# Fitting a minibinder to a DUF86 protein

How does a small protein cover a surface where oily and charged side chains sit side by side? This mostly helical site on a DUF86 domain-containing protein mixes methionine, leucine and isoleucine with arginine, glutamate and aspartate. Burying hydrocarbon is generally favorable, but taking water away from a charge is costly unless a polar partner replaces it.

Target sequence: MSPRERQRLQDILVAIAVIRSHLERGDLNDGLVVDAVRVRLIEIGQAVKALPQELLAQEPALPWAQIAGMRDRLAHRYFDASHAILAATVNEDLPILEAAVGRLERIVADAAVWPRP

Starting binder, 83 residues: SDEKKERIRRILLEVLQENLDRSWTVSELAKEILRRMGIDPEENRKAVAKARWEIFDLLPSKLPEGYELVEEGGKQRLRRRAQ

All structures and effects on binding here are computed from models of the complex, and none is measured. Each trial makes substitutions in the baseline, the best binder so far. Residues belong to the binder unless labelled as the target's.

## Helix 3 and its neighbors

Trial 1 combines Arg45Tyr and Pro60Ile in helix 3, and predicted binding is stronger. Tyr45 keeps the arginine's contact with target Ile96 and adds packing and a hydrogen bond to target Asp93. Ile60 only grazes target Tyr78 and Ala81, whereas proline rested against both and target Asp80. Arg52 also loses contact with target Ile85. The tyrosine looks the likelier source of the gain, though the pair cannot be separated. Both enter the baseline.

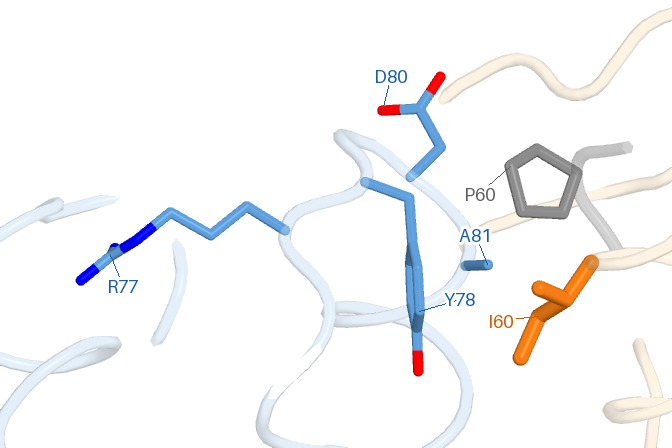
Pro60Ile near target Arg77, Tyr78, Asp80 and Ala81, with the old side chain gray, the new one orange and target residues blue. Each close-up shows one of several predicted models, with close polar atoms joined by dashes; the text counts only contacts that most of the models share.

With Tyr45Met and Phe56Leu, trial 2 is expected to give a much weaker binder. It cannot be placed reliably on the target, so only the old contacts offer clues. Methionine lacks the hydroxyl that bonds to target Asp93, and leucine replaces a ring lying against target Arg73, Ala81 and Ile85. Either change could contribute.

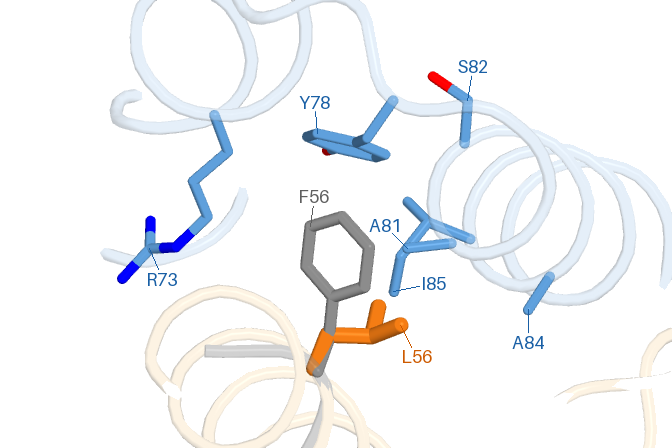
Phe56Leu laid onto the baseline pose, near target Arg73, Ala81 and Ile85.

Trial 3 turns acids into amides with Asp57Asn and Glu71Gln, and predicted binding is weaker. The new pose is uncertain. Asp57 in helix 3 forms a salt bridge with target Arg73, while Glu71 in strand 1 merely brushes target Asn29 and His83, so the lost charge at 57 is the more plausible cause.

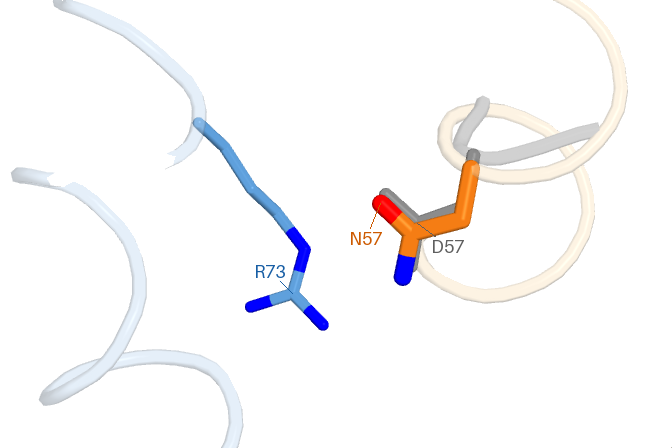
Asp57Asn superimposed on the baseline pose beside target Arg73.

Ser27Arg and Lys46Phe, in trial 4, make predicted binding much weaker, with no dependable docking position. Ser27 in helix 2 normally hydrogen-bonds to target Glu92. Lys46 lies along the target's Ala61, Leu62 and Pro63 loop and bonds to the backbone of target Pro60. A phenyl ring cannot donate that bond, and arginine may be too long for the serine's place.

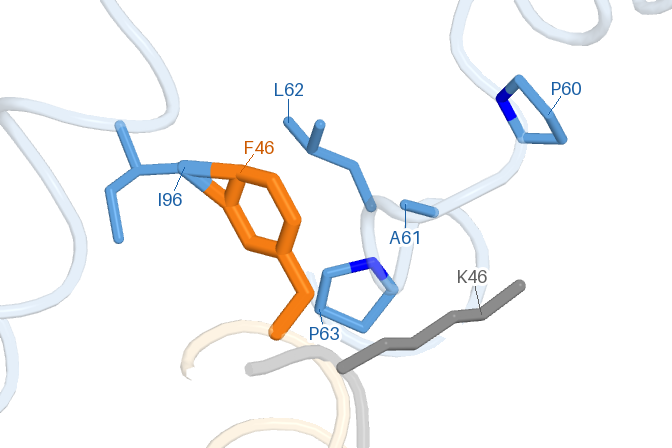
Lys46Phe beside target Pro60, Ala61, Leu62, Pro63 and Ile96.

## The central helical face

Trial 5 pairs Lys46Val with Trp53Asn, and the result is expected to be a far weaker binder. In the baseline, Trp53 spreads from the middle of helix 3 across target Gln66, Met70, Arg73 and Ile85. Asparagine probably cannot cover that patch, and valine lacks the lysine's bonding amine. No trustworthy complex emerges to show which matters more.

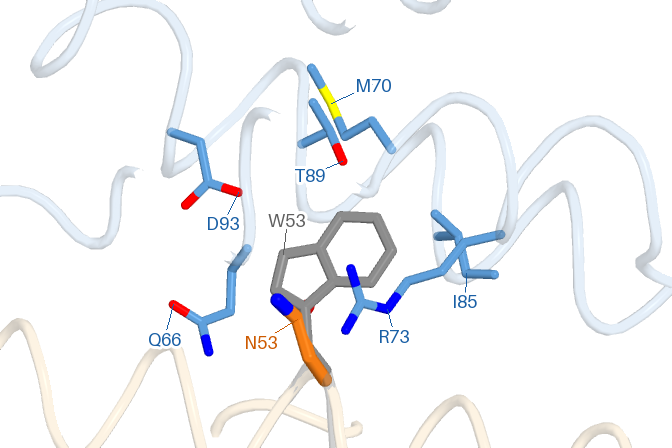
Trp53Asn among target Gln66, Met70, Arg73 and Ile85.

Arg52Ala stands alone in trial 6, and predicted binding is much weaker. Arg52 forms salt bridges with target Glu92 and Asp93, and without it the binder has no well-defined placement. This single substitution shows that the side chain matters, most likely because its long reach delivers positive charge to the acidic pair.

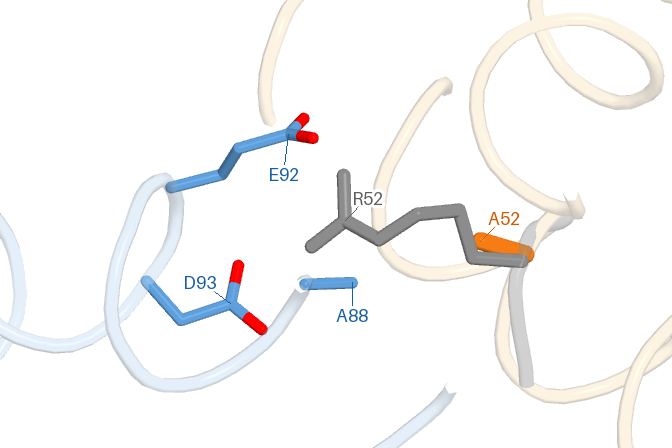
Arg52Ala laid onto the baseline pose, with target Ala88, Glu92 and Asp93.

Trial 7 makes only Tyr45Ala, which is also expected to give a far weaker binder. The docking becomes unreliable. A methyl group cannot hydrogen-bond to target Asp93 and probably falls short of target Ile96, which suggests that this position needs a substantial side chain.

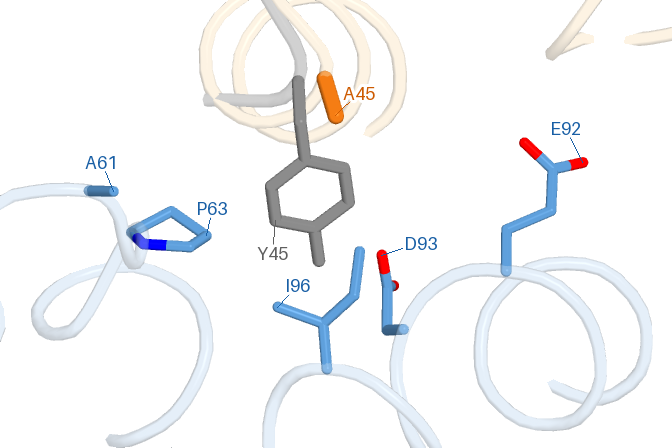
Tyr45Ala superimposed on the baseline pose, near target Pro63, Asp93 and Ile96.

In trial 8, Ala49Leu and Leu69Lys leave predicted binding much weaker and the pose unresolved. Ala49 sits against target Pro63, where leucine may be too bulky. Leu69 in strand 1 covers target Ala81, a nonpolar partner with nothing to offer lysine's charge. Either mismatch could be responsible.

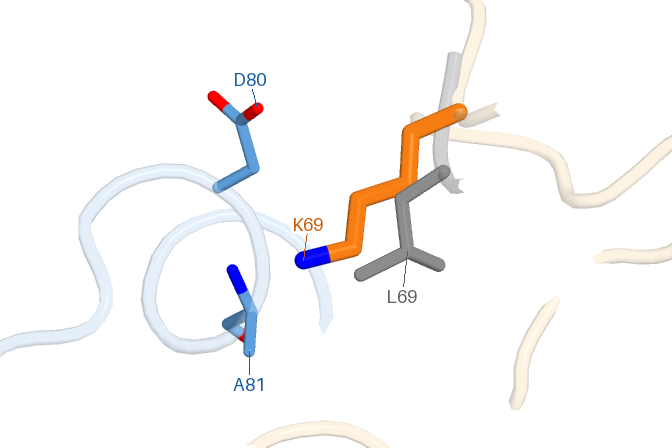
Leu69Lys beside target Asp80 and Ala81.

Trial 9 introduces Lys50Phe and Phe56Ile, and predicted binding is weaker. Lys50 leans on target Gln66, but Phe50 finds no consistent partner. Ile56 keeps target Ile85 while giving up target Arg73 and Ala81. Both positions lose contacts, and the added hydrophobic ring at 50 seems to buy nothing in return.

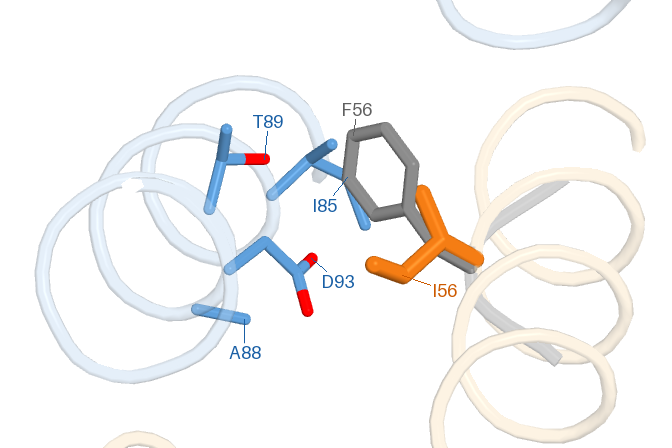
Phe56Ile with the old binder laid onto the new pose, near target Ile85, Ala88, Thr89 and Asp93.

## The ends of helix 3

Lys46Phe and Ile60Leu make trial 10's design a much weaker binder in the prediction. Its position on the target is unclear. Ile60 has only glancing contact with target Tyr78 and Ala81, so suspicion falls on the loss of Lys46's bond to the target backbone. That agrees with trial 4, although neither trial isolates Lys46Phe.

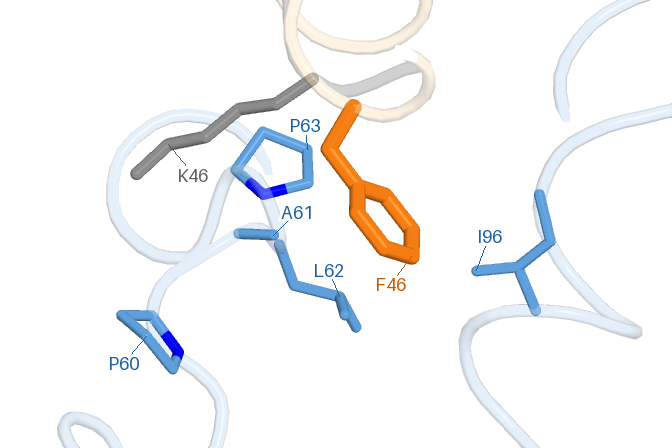
Lys46Phe with the target loop from Pro60 to Pro63 and target Ile96.

Trial 11 combines Tyr45Phe and Ile60Tyr, and predicted binding is far weaker, with no reliable arrangement of the complex. Phenylalanine keeps the ring but drops the hydroxyl that meets target Asp93. It is tempting to blame that atom, but a large tyrosine at 60 might equally crowd the target near its Ala81.

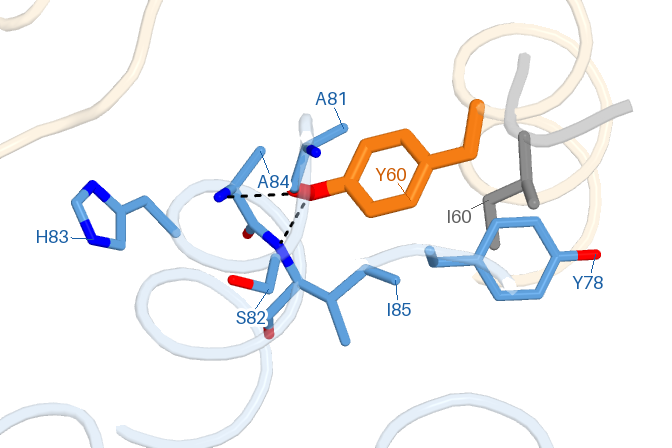
Ile60Tyr near target Tyr78, Ala81, Ser82 and Ile85.

## The center and its rim

Ser27Tyr and Trp53Tyr, in trial 12, are expected to yield a weaker binder. Tyr27 touches target Glu92 without the serine's hydrogen bond. Tyr53 retains target Gln66, Met70 and Arg73 and gains a bond to target Asp93, but no longer reaches target Ile85. Asp57 also loses its packing against target Arg73. The new bond apparently does not repay these losses.

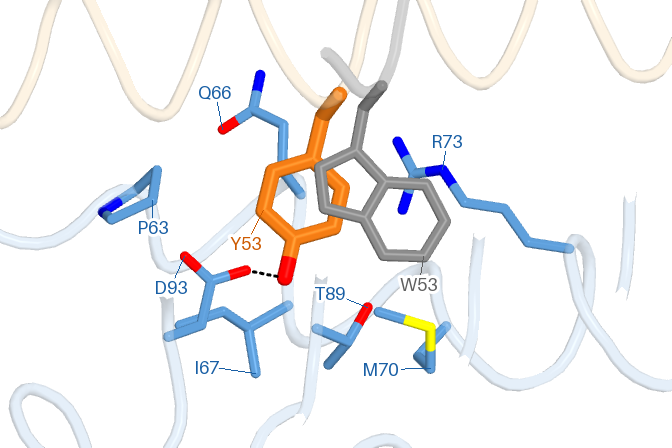
Trp53Tyr among target Gln66, Met70, Arg73 and Asp93.

Trial 13 alters the strands with Glu71Met and Gln76Glu, and predicted binding is essentially unchanged. Met71 trades faint contacts with target Asn29 and His83 for packing against target Ala87. Glu76 keeps target Ala84 but loses target His83, and Ser27's bond to target Glu92 disappears. Gains and losses may cancel, and the baseline stays as it is.

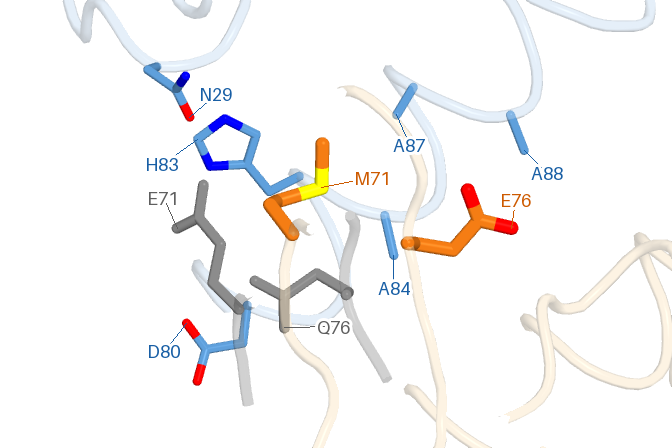
Gln76Glu and Glu71Met near target Asn29, His83, Ala84 and Ala87.

With Lys46Glu and Asp57His in trial 14, predicted binding is much weaker and the binding geometry uncertain. Glutamate cannot donate a hydrogen bond to the backbone of target Pro60, and histidine has no negative charge to pair with target Arg73. Each substitution plausibly removes a polar anchor.

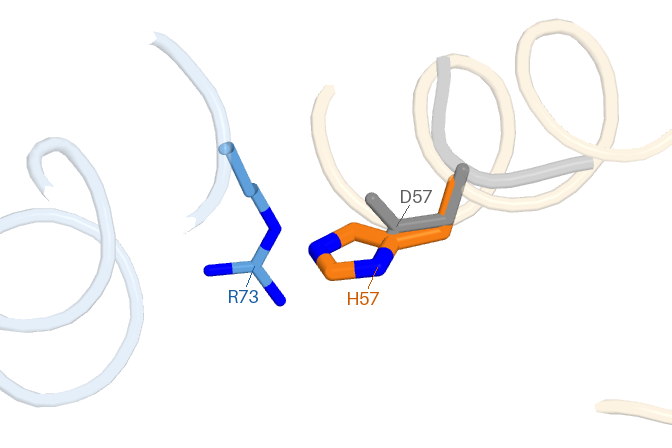
Asp57His laid onto the baseline pose beside target Arg73.

## Helix 1, the strands and the adjoining face

Trial 15 reverses a charge in helix 1 with Lys4Glu, and the design is expected to be a stronger binder. Neither side chain has a lasting contact with the target, so direct contacts do not explain the gain. An acid near a helix's N-terminus can stabilize it, but that is conjecture here. Glu4 joins the baseline.

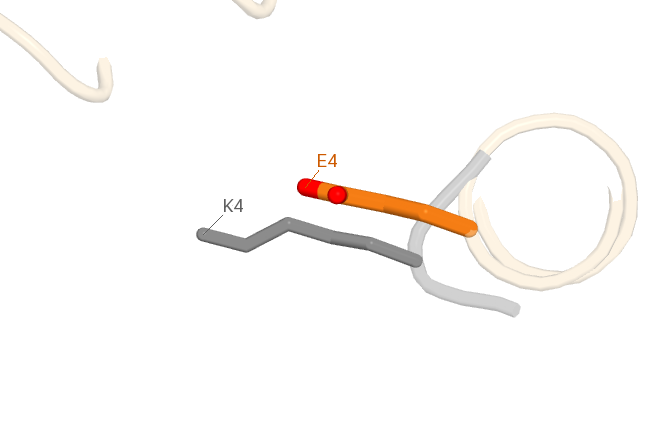
Lys4Glu, with no target residue close enough to be drawn.

Trp53Gly and Gln76Trp follow in trial 16, and predicted binding is far weaker, without a credible pose. Glycine removes the ring covering target Gln66, Met70, Arg73, Leu74 and Ile85. In this baseline, Gln76 in strand 2 bonds to the backbone of target Asp80 and Ala84, an arrangement that bulky tryptophan is unlikely to reproduce.

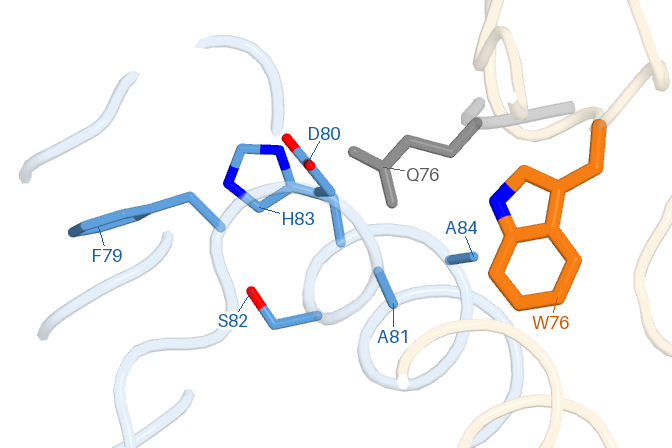
Gln76Trp superimposed on the baseline pose, near target Asp80, Ala81, His83 and Ala84.

Trial 17 brings Ala47Pro and Glu71Lys, and predicted binding becomes stronger. Position 47 in helix 3 has no persistent target contact before or after. Lys71 rests against target His83, to which glutamate had hydrogen-bonded. Elsewhere, Val26 gains contact with target Ala84 while Ala49 leaves target Pro63. The binder may have shifted a little, but the contacts give no clear cause. Both substitutions are kept.

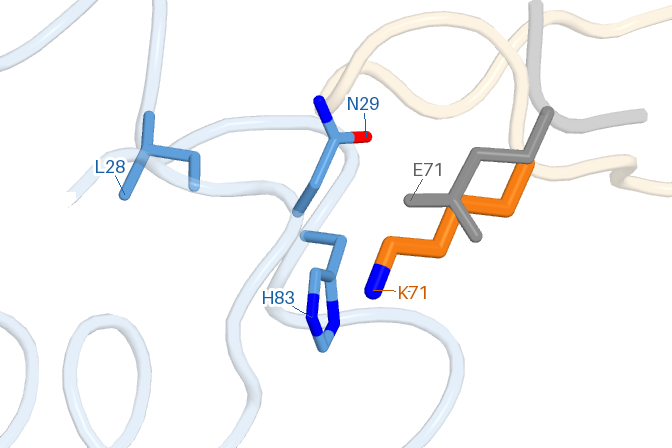
Glu71Lys near target Leu28, Asn29 and His83.

## Around target Asp93 and Ile85

In trial 18, Tyr45Trp and Arg52His are expected to produce a much weaker binder. The model cannot settle where it docks. Histidine is shorter than arginine and mostly neutral, so it probably loses the salt bridges to target Glu92 and Asp93. Tryptophan lacks the hydroxyl for target Asp93 and may fit poorly against target Pro63 and Ile96.

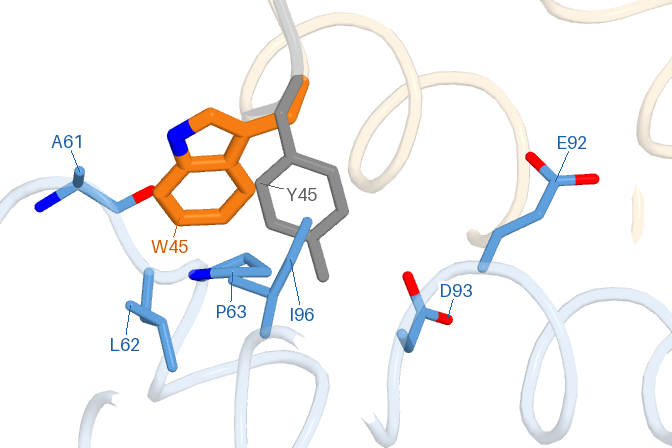
Tyr45Trp laid onto the baseline pose, near target Pro63, Glu92, Asp93 and Ile96.

Trial 19 pairs Phe56Val with Lys75Glu, and predicted binding is stronger. Val56 keeps only target Ile85, releasing target Arg73, Ala81 and Ser82, while Glu75 in strand 2 touches target Ala87 as lysine did. Arg52 now reaches target Ile85 and Ile60 meets target Ser82, although Lys71 leaves target His83 and Gln76 loses its bond to the backbone of target Ala84.

A smaller residue at 56 may let its neighbors settle closer. If so, the weaker predictions with leucine and isoleucine could reflect their shapes or their accompanying substitutions. The charge reversal at 75 might also supply the gain, and both substitutions are carried forward.

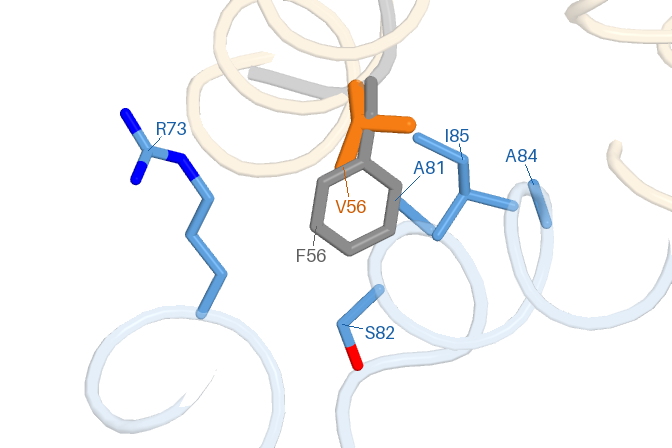
Phe56Val among target Arg73, Ala81, Ser82, Ala84 and Ile85.

## The whole interface

The best design comes from trial 19 and carries Lys4Glu, Arg45Tyr, Ala47Pro, Phe56Val, Pro60Ile, Glu71Lys and Lys75Glu. Its predicted binding is much stronger than the starting binder's, and its interface is modelled with confidence.

Final sequence: SDEEKERIRRILLEVLQENLDRSWTVSELAKEILRRMGIDPEENYKPVAKARWEIVDLLISKLPEGYELVKEGGEQRLRRRAQ

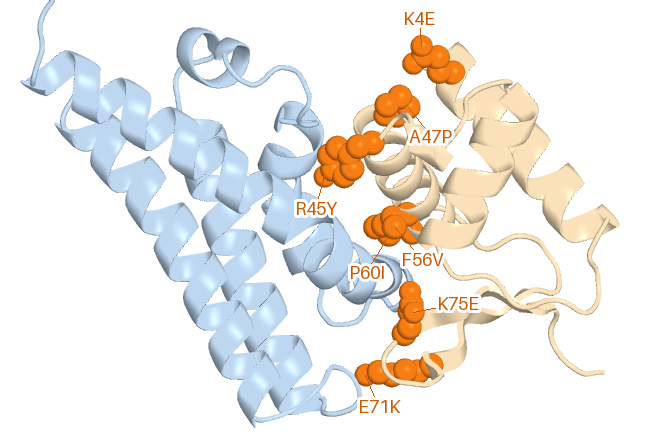
The final complex, with the target pale blue, the binder pale orange and side chains that differ from the start as orange spheres.

The predictions favor a binder anchored by helix 3. The clearest evidence supports a long, positive Arg52 facing target Glu92 and Asp93, and a large side chain at 45, where tyrosine both covers target Ile96 and bonds to target Asp93. Paired substitutions point, less directly, to a broad Trp53 ring over target Met70 and Ile85, an acidic Asp57 opposite target Arg73, and hydrogen-bond donors at Lys46 and Ser27.

Around these anchors, the favored design places aliphatic Val56, Ile60 and Leu69 along the target's stretch from Phe79 to Ile85, so position 56 need not be aromatic. The rim is more tolerant at 71, where lysine ends up bonding to the backbone of target Leu28, and Glu4 shows that a change away from the interface can help. The predictions argue against trimming the anchors, removing their charges or donor groups, and, more tentatively, adding bulk at 27, 49 or 76 or a charge at 69.